Antibody substitutions against argininosuccinate lyase 2

The target is argininosuccinate lyase 2 (argH2) from Mesorhizobium japonicum, possibly just one domain of it: ATELQRHSIPIPETWLATSIRDVENILAHGTLPVVVKPVSGSGSSGVRLCDSAAAAIAGFNSAKSVLQDQVDLPSPDILIQQYVEGKEYSAEIIAYDGKLHCLGILAKHKGPPPCFVEVGHDFPAPLLEPSLQELASFASGAVSALGLEFGPAHVEFVITESGPVIIEVNPRLAGGMIPVMLSHALGTSILDMVIRLYA

The starting binder is an antibody Fv with a heavy chain (HC) and a light chain (LC): VH: QITLKESGPTLVKPTQTLTLTCTVSGFQLGSYGMHWIRQPPGKALEWLGVIFGAGETNYNAAFMSRLTITKDNSKNQVVLTMNNMDPVDTATYYCARKKYVVGYFDYWGQGTLVTVSS VL: DIQMTQSPSSLSASVGDRVTITCKASQDIRNYVAWYQQKPGKAPKLLIYDASRLETGVPDRFSGSGYGTDFTFTISSLQPEDIATYFCQQYYNLPFTFGQGTKLEIK

The two are predicted to dock like this:
């Protein structure tokens, strides 16, 4: 997030909270709604949309409990992030030889708030080609700003009324069925492509 | 507040190269595609091309042999270069930003009239 | 390239009149049409997008309709400040293309 911000790439405002006092201070600036999530969790465990201070405090306590049930518990940190509303997309990007190649843009489907469990993906996103090029360029810009020179990247972003916002950039293949969906749609094995990059 | 402003010469001789600069403010140039569109006097608008946020370009085939669009994100500038100008290229030149996911333009510069004559 | 053919090329009407302008695409472009107003010496201003949706801040006397190849732009009650050239744009595919415009004048 900080590296993206240094390159002026739109990201949601994000804070680190270690106590309920931190949550109260962050919310005193009127930044609702927010998403409250553990700093180091897998999947969407402990992630919650909060539209009030009481909900944010409850979400903080819940996310803290998730981290404490995992291993290694010194005082675990909680992320509080500005909620961004809009259609969510993802991009699968391969970096090699100083170039970025977008393999595809997917439209994401999520379950209802507050937990936003992923329920599916559409490939390709139901958009016309000029829009797909635009999204691919935005996602590629984020990957370039992070300095990924080699390997796969999975980029998650939201298109809001005021423009595009990066949610997450992961220097790895997408999880779930996405690599299989892309392999079938593109007629070639995505895993083979990645393996050949490292050969 | 989002602004776009074209600058450059208003008179160019035939065969010369035109260079126009679009200076932007109020948004991050690296996150948006920037388009060049021109309007010959009394005629329809013509889309010339786009440079996307990460620097990829797409040009109208009718102009691509003599058209180059470049950008400098740190200066908030997009540059149009068009070689071998002809009197038929006399037009008002606009830079524009389109809304994401759609193909229409919600922000336009004032435009700059470029006259190509001997 | 997708051609956008607009009619009429010019139109005179009185204040309060209903004004209708049409635009025809050379192929099916679904609802990917925008309409612009351009006053002399000024940049175009977006009025209508997705064939029928009104841009924020645009008076509701402006409207649009159509799907596929035939599109209509309407001013329900013409006002003096509506003197301008109006034109359509398709954004179904690149290159983006524009109608040649309809110059609207008040009698």
């Amino acid at each position: 997030a900080t590296e993206l911000q240094r390159h002026s790439i739109p990201i949601p405002e994000t804070w680190l909270a270690t106590s309920i006092r931190d949550v109260e201070n962050i919310l005193a600036h009127g930044t609702l709604p927010v998403v409250v999530k553990p700093v180091s969790g897998s999947g969407s465990s402990g992630v919650r949309l909060c539209d009030s201070a009481a909900a944010a405090i409850a979400g903080f306590n819940s996310a803290k409990s998730v981290l404490q049930d995992q291993v290694d518990l010194p005082s675990p940190d909680i992320l509080i992030q500005q909620y961004v509303e809009g259609k969510e997309y993802s991009a699968e990007i391969i970096a090699y030889d100083g170039k970025l190649h977008c393999l595809g843009i997917l439209a994401k489907h999520k379950g209802p708030p507050p937990c936003f469990v992923e329920v599916g993906h559409d490939f390709p996103a139901p958009l016309l080609e000029p829009s797909l090029q635009e999204l691919a360029s935005f996602a590629s810009g984020a990957v370039s700003a992070l300095g990924l020179e080699f390997g796969p990247a999975h980029v998650e972003f939201v298109i809001t009324e005021s423009g595009p916002v990066i949610i997450e950039v992961n220097p790895r293949l997408a999880g779930g069925m996405i690599p299989v969906m892309l392999s079938h749609a593109l007629g070639t094995s995505i895993l083979d492509m990645v393996i050949r990059l490292y050969a | 507040q989002i602004t776009l402003k074209e600058s450059g010469p208003t008179l160019v001789k035939p065969t010369q190269t035109l260079t126009l600069t679009c200076t932007v403010s109020g948004f991050q140039l690296g996150s948006y595609g920037m388009h060049w569109i021109r309007q010959p006097p009394g005629k329809a608008l013509e889309w010339l091309g786009v440079i996307f946020g990460a620097g990829e370009t797409n040009y109208n085939a009718a102009f691509m042999s003599r058209l180059t669009i470049t950008k400098d994100n740190s200066k908030n500038q997009v540059v149009l270069t068009m070689n071998n100008m002809d009197p038929v290229d006399t037009a008002t030149y606009y830079c524009a930003r389109k809304k994401y996911v759609v193909g229409y333009f919600d922000y336009w510069g004032q435009g700059t009239l470029v006259t190509v004559s001997s | 390239d997708i051609q956008m053919t607009q009619s009429p090329s010019s139109l005179s009407a009185s204040v309060g009149d209903r004004v209708t302008i049409t635009c025809k695409a050379s192929q099916d472009i679904r609802n990917y049409v925008a309409w612009y107003q351009q006053k002399p010496g000024k940049a175009p201003k977006l009025l209508i997008y997705d064939a029928s949706r009104l841009e924020t801040g645009v008076p509701d006397r402006f409207s649009g309709s159509g799907y596929g190849t035939d599109f209509t732009f309407t001013i329900s009650s013409l006002q003096p400040e509506d003197i301008a050239t109006y034109f359509c744009q398709q954004y179904y595919n690149l290159p983006f293309t524009f109608g040649q415009g309809t110059k609207l004048e008040i009698k």

The site centres on a helical stretch of the target from P130 to G141, together with nearby strand and loop residues such as S8, L128, I159 and P164. The HC loops cover most of this surface, while the LC meets target L128 and P130. Binder residues always carry an HC or LC tag here, and numbering runs sequentially along each chain, not by an antibody scheme.

All structures and effects on binding are computed, not measured. Each mutant is built on the best design so far, called the reference, and compared with it.

If we change F to L at LC position 96, do we lose affinity? Yes, predicted affinity falls. LC F96, in CDR-L3, only grazes target P130, and with leucine there the antibody has no reliably modelled pose. So light a contact hardly explains the loss, though the aromatic ring may help support the binding loops.

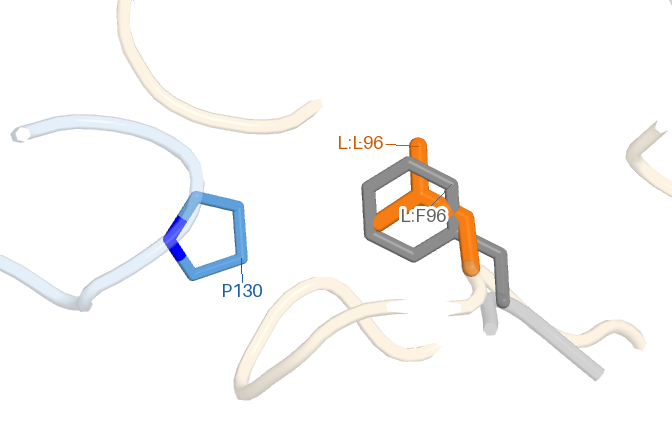
F to L at LC position 96 near target P130, with the old side chain gray, the new one orange and the target blue. Dashes in these pictures mark polar contacts in a single prediction; a bond that most other predictions lack is treated as absent in the text.

Is F to W at LC position 96 likely to harm binding? Yes, it is predicted to be harmful. Tryptophan keeps an aromatic side chain where phenylalanine brushes target P130, yet the complex cannot be placed with confidence. Aromatic character alone seems insufficient, and the double ring may be too bulky.

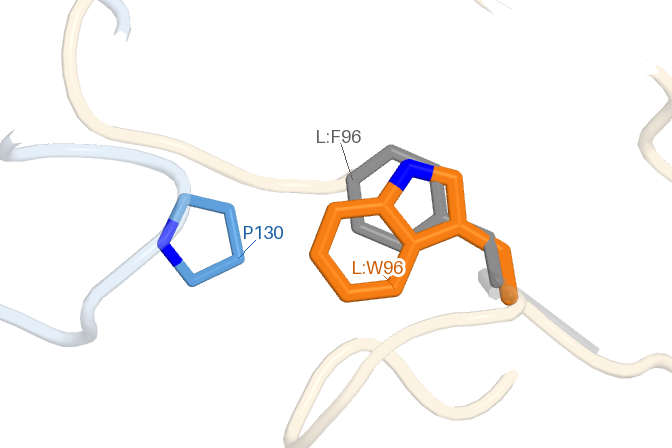
F to W at LC position 96, beside target P130.

Can the mutant with Y to M at LC position 92 out-bind the reference? No, it roughly ties in the prediction, so tyrosine stays. LC Y92, in CDR-L3, rests against target L128, which methionine only skims. This hydrophobic contact can apparently loosen at little cost.

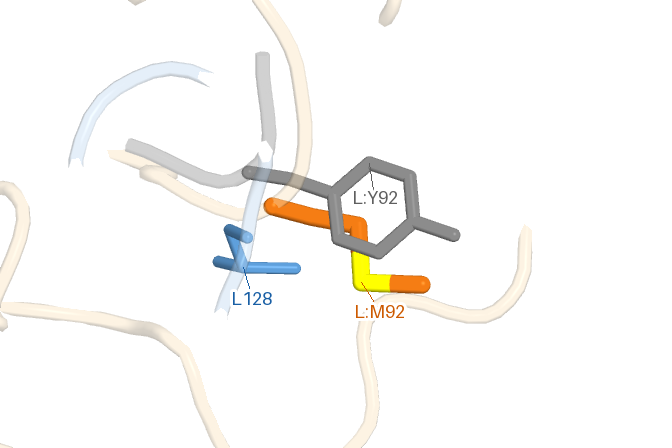
Y to M at LC position 92, beside target L128.

Is binding diminished by F to Y at LC position 96? No; predicted binding is enhanced, and this mutant becomes the reference. Tyrosine makes the same glancing contact with target P130 as phenylalanine, so the contacts do not explain the gain. It may be that the six-membered ring fits better than leucine or tryptophan, with the hydroxyl a useful addition.

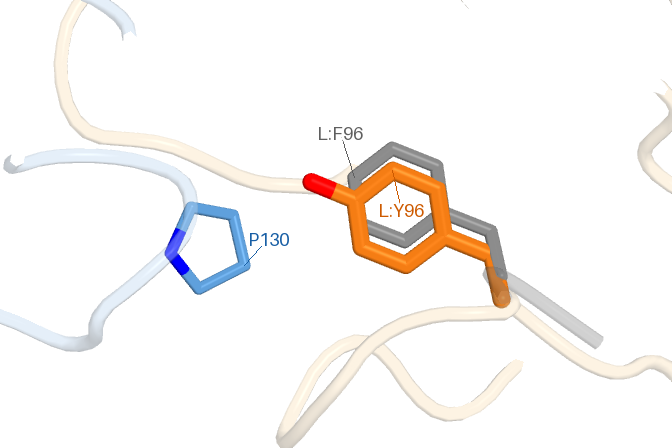
F to Y at LC position 96, beside target P130.

In which direction does L to R at LC position 94 shift affinity? Downward; predicted affinity drops sharply. LC L94, in CDR-L3, lies against target P130, whereas the arginine mutant has no dependable pose. A long, charged side chain is probably a poor partner for the nonpolar proline ring.

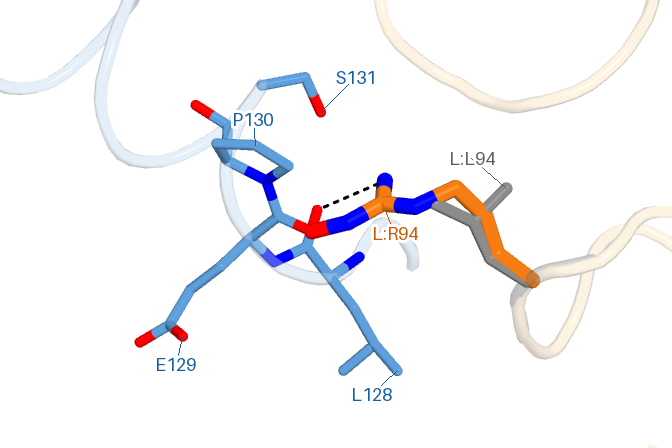
L to R at LC position 94, with target L128, E129, P130 and S131, and the old binder overlaid on the new pose.

Would you call Y to H at LC position 96 a gain or a loss for binding? Seemingly a loss, and a large one in the prediction. The tyrosine's light touch on target P130 gives way to an uncertain binding geometry. Histidine is smaller and more polar, and may fail to fill the space that tyrosine occupies.

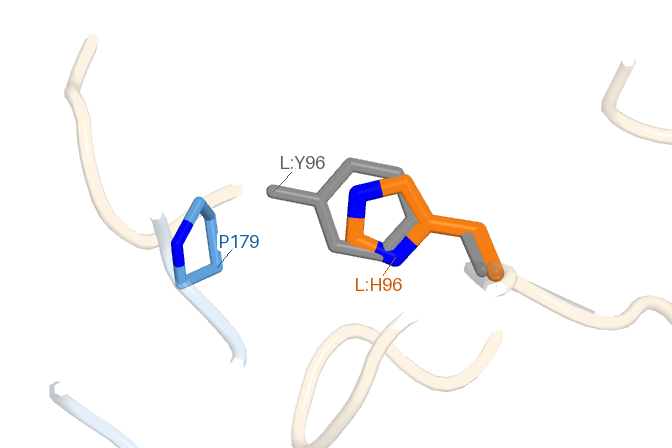
Y to H at LC position 96, with target P179 and the old binder overlaid on the new pose.

If we change G to E at HC position 55, do we lose affinity? Yes, computed affinity falls steeply. HC G55, in CDR-H2, just reaches target S137, and no convincing pose emerges with glutamate. The loop may need glycine's backbone freedom, or may not tolerate another negative charge beside HC E56.

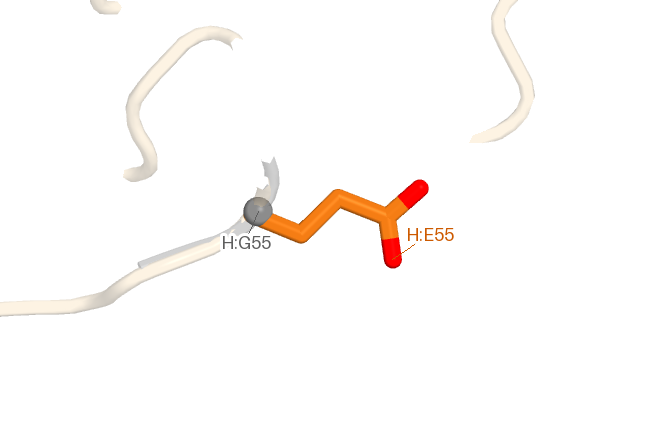
G to E at HC position 55, with the old binder overlaid on the new pose.

Are F to N at HC position 52 and Y to R at HC position 100, made together, likely to harm binding? Yes, they are predicted to be very harmful. In the reference, HC F52 of CDR-H2 lies across target Q133, E134 and S137, while HC Y100 of CDR-H3 nestles among target E134, L135, F138, I159 and P164. The mutant has no trustworthy pose. Losing broad aromatic surfaces is a plausible cause, but neither substitution can be singled out.

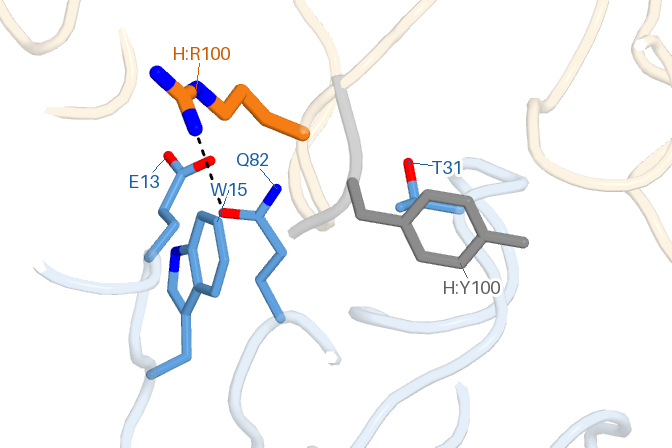
Y to R at HC position 100, with target E13, W15, T31 and Q82, and the old binder overlaid on the new pose.

Can the mutant with Q to T at HC position 28 and F to W at HC position 52 out-bind the reference? Yes, it is predicted to, and both substitutions are carried forward. In CDR-H1, HC T28 sits against target S8 as the reference's glutamine does, and also hydrogen-bonds to its backbone. HC W52 covers target Q133, E134 and S137 as phenylalanine does, but with a larger ring system, and the neighbouring HC G53 backbone gains a hydrogen bond to target S137. Broader packing and added hydrogen bonding may both help, though the share of each substitution is unknown.

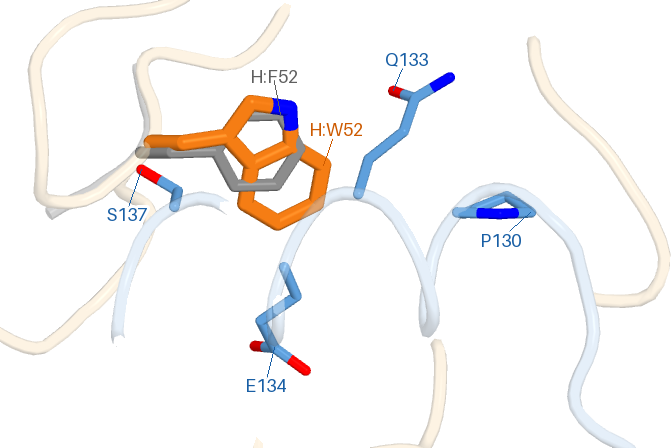
F to W at HC position 52, with target P130, Q133, E134 and S137.

Is binding diminished by Y to R at HC position 32? Yes, modelled binding is greatly diminished. HC Y32, in CDR-H1, leans on target P164 and hydrogen-bonds to the backbone of target S162. With arginine, the antibody's placement becomes uncertain. Arginine can donate hydrogen bonds, but probably cannot reproduce the fit of a rigid ring against proline.

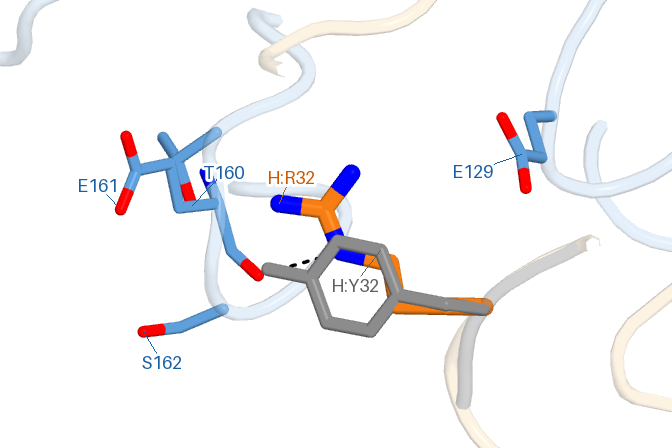
Y to R at HC position 32, with target E129, T160, E161 and S162, and the old binder overlaid on the new pose.

Which way does Y to A at HC position 100 shift affinity? Downward; a large drop is predicted. HC Y100 spans target E134, L135, F138, I159 and P164, and the alanine mutant yields no reliable complex. A methyl group presumably leaves this mostly hydrophobic patch unfilled. Here the loss of the tyrosine is costly even with an aromatic residue at HC position 52.

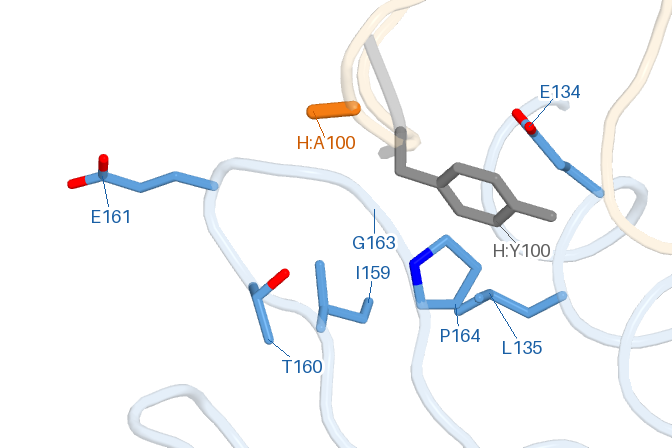
Y to A at HC position 100, with target residues including E134, L135, I159 and P164.

In your view, is Y to H at LC position 96 a gain or a loss now that the reference carries HC T28 and HC W52? Seemingly a heavy loss of predicted binding again. Tyrosine lightly contacts target P130, while histidine leaves the pose in doubt. The HC substitutions do not appear to relax the preference at this position.

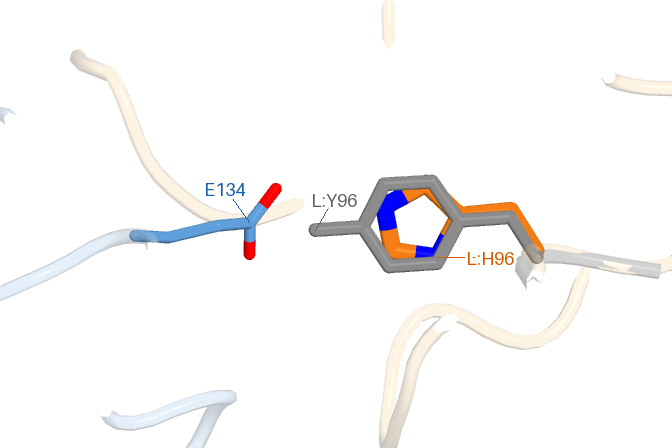
Y to H at LC position 96, with target E134 and the old binder overlaid on the new pose.

If we change L to R at LC position 94 in this same reference, do we lose affinity? Yes, predicted affinity again falls a long way. Leucine's packing against target P130 is given up, and no credible arrangement replaces it. The same result in both backgrounds suggests that this spot suits a nonpolar side chain.

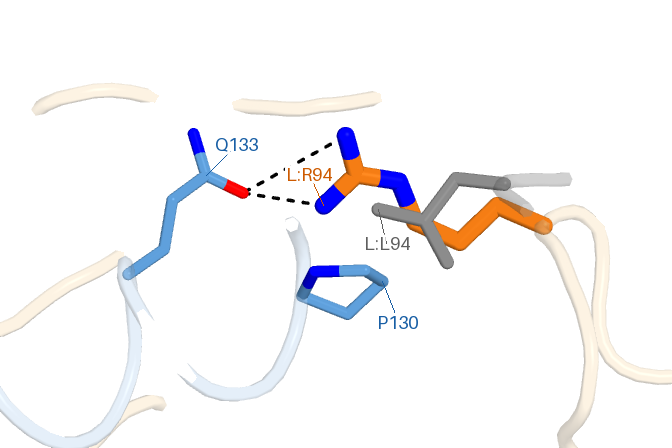
L to R at LC position 94, with target P130 and Q133.

Is it likely to harm binding if we combine G to S at HC position 53, A to G at HC position 54 and V to L at HC position 101? No, it is predicted to be beneficial, and this mutant becomes the reference. In CDR-H2, the backbone hydrogen bond from HC G53 to target S137 gives way to a bond from HC S53 to the backbone of target F138. HC G54 keeps alanine's backbone hydrogen bond to target S137 but loses its packing there.

In CDR-H3, HC L101 retains valine's contacts with target L127 and I159 and extends to target Y89 and L135. Its backbone still hydrogen-bonds to target E134, though no longer to target S131. Meanwhile, HC S31 trades contact with target F138 for target P164. Leucine may fill the hydrophobic surface more completely, but the gain belongs to the three substitutions as a set.

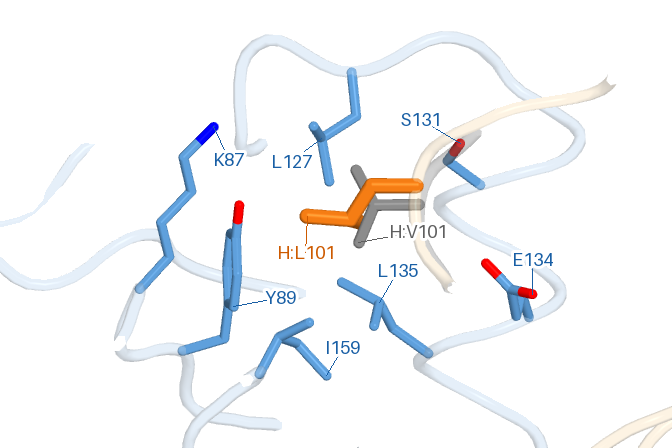
V to L at HC position 101, with target K87, Y89, L127, S131, E134, L135 and I159.

This last mutant is the best design overall, predicted to bind far better than the start, with moderate confidence in its modelled interface. It carries LC Y96, which now packs against target P130, along with HC T28, HC W52, HC S53, HC G54 and HC L101.

Its sequence is: VH: QITLKESGPTLVKPTQTLTLTCTVSGFTLGSYGMHWIRQPPGKALEWLGVIWSGGETNYNAAFMSRLTITKDNSKNQVVLTMNNMDPVDTATYYCARKKYLVGYFDYWGQGTLVTVSS VL: DIQMTQSPSSLSASVGDRVTITCKASQDIRNYVAWYQQKPGKAPKLLIYDASRLETGVPDRFSGSGYGTDFTFTISSLQPEDIATYFCQQYYNLPYTFGQGTKLEIK

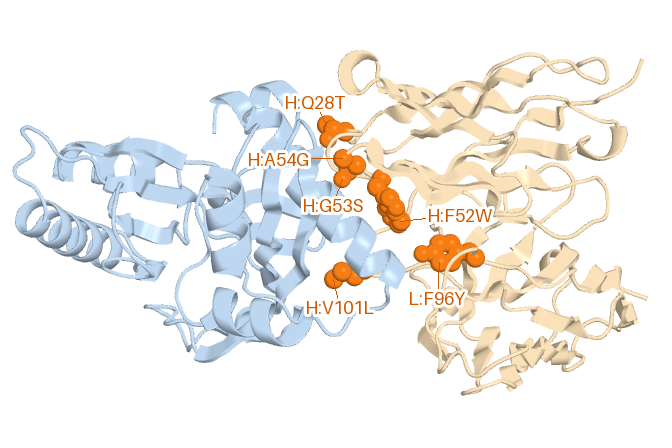
The whole final complex, with the target pale blue, the binder pale orange and side chains that differ from the start as orange spheres.

What does this target want from a binder? The predictions favor aromatic and hydrophobic side chains around its helix. Tyrosine at HC position 100 covers the patch around target L135, F138 and I159, and tyrosine at HC position 32 pairs packing on target P164 with a hydrogen bond to the target backbone. Near target P130, they favor leucine at LC position 94 and tyrosine at LC position 96, ahead of phenylalanine. LC position 92 accepts either tyrosine or methionine.

HC T28 and HC W52 are favored as a pair, and HC S53, HC G54 and HC L101 as a group. Polar contacts complete the modelled interface, although no mutant tests them: HC K98 forms a salt bridge with target E134, HC E56 hydrogen-bonds to target S137, and HC N58 to target Q133.

The predictions argue against arginine at HC position 32 or LC position 94, alanine at HC position 100, the pairing of HC N52 with HC R100, glutamate at HC position 55, and leucine, tryptophan or especially histidine at LC position 96.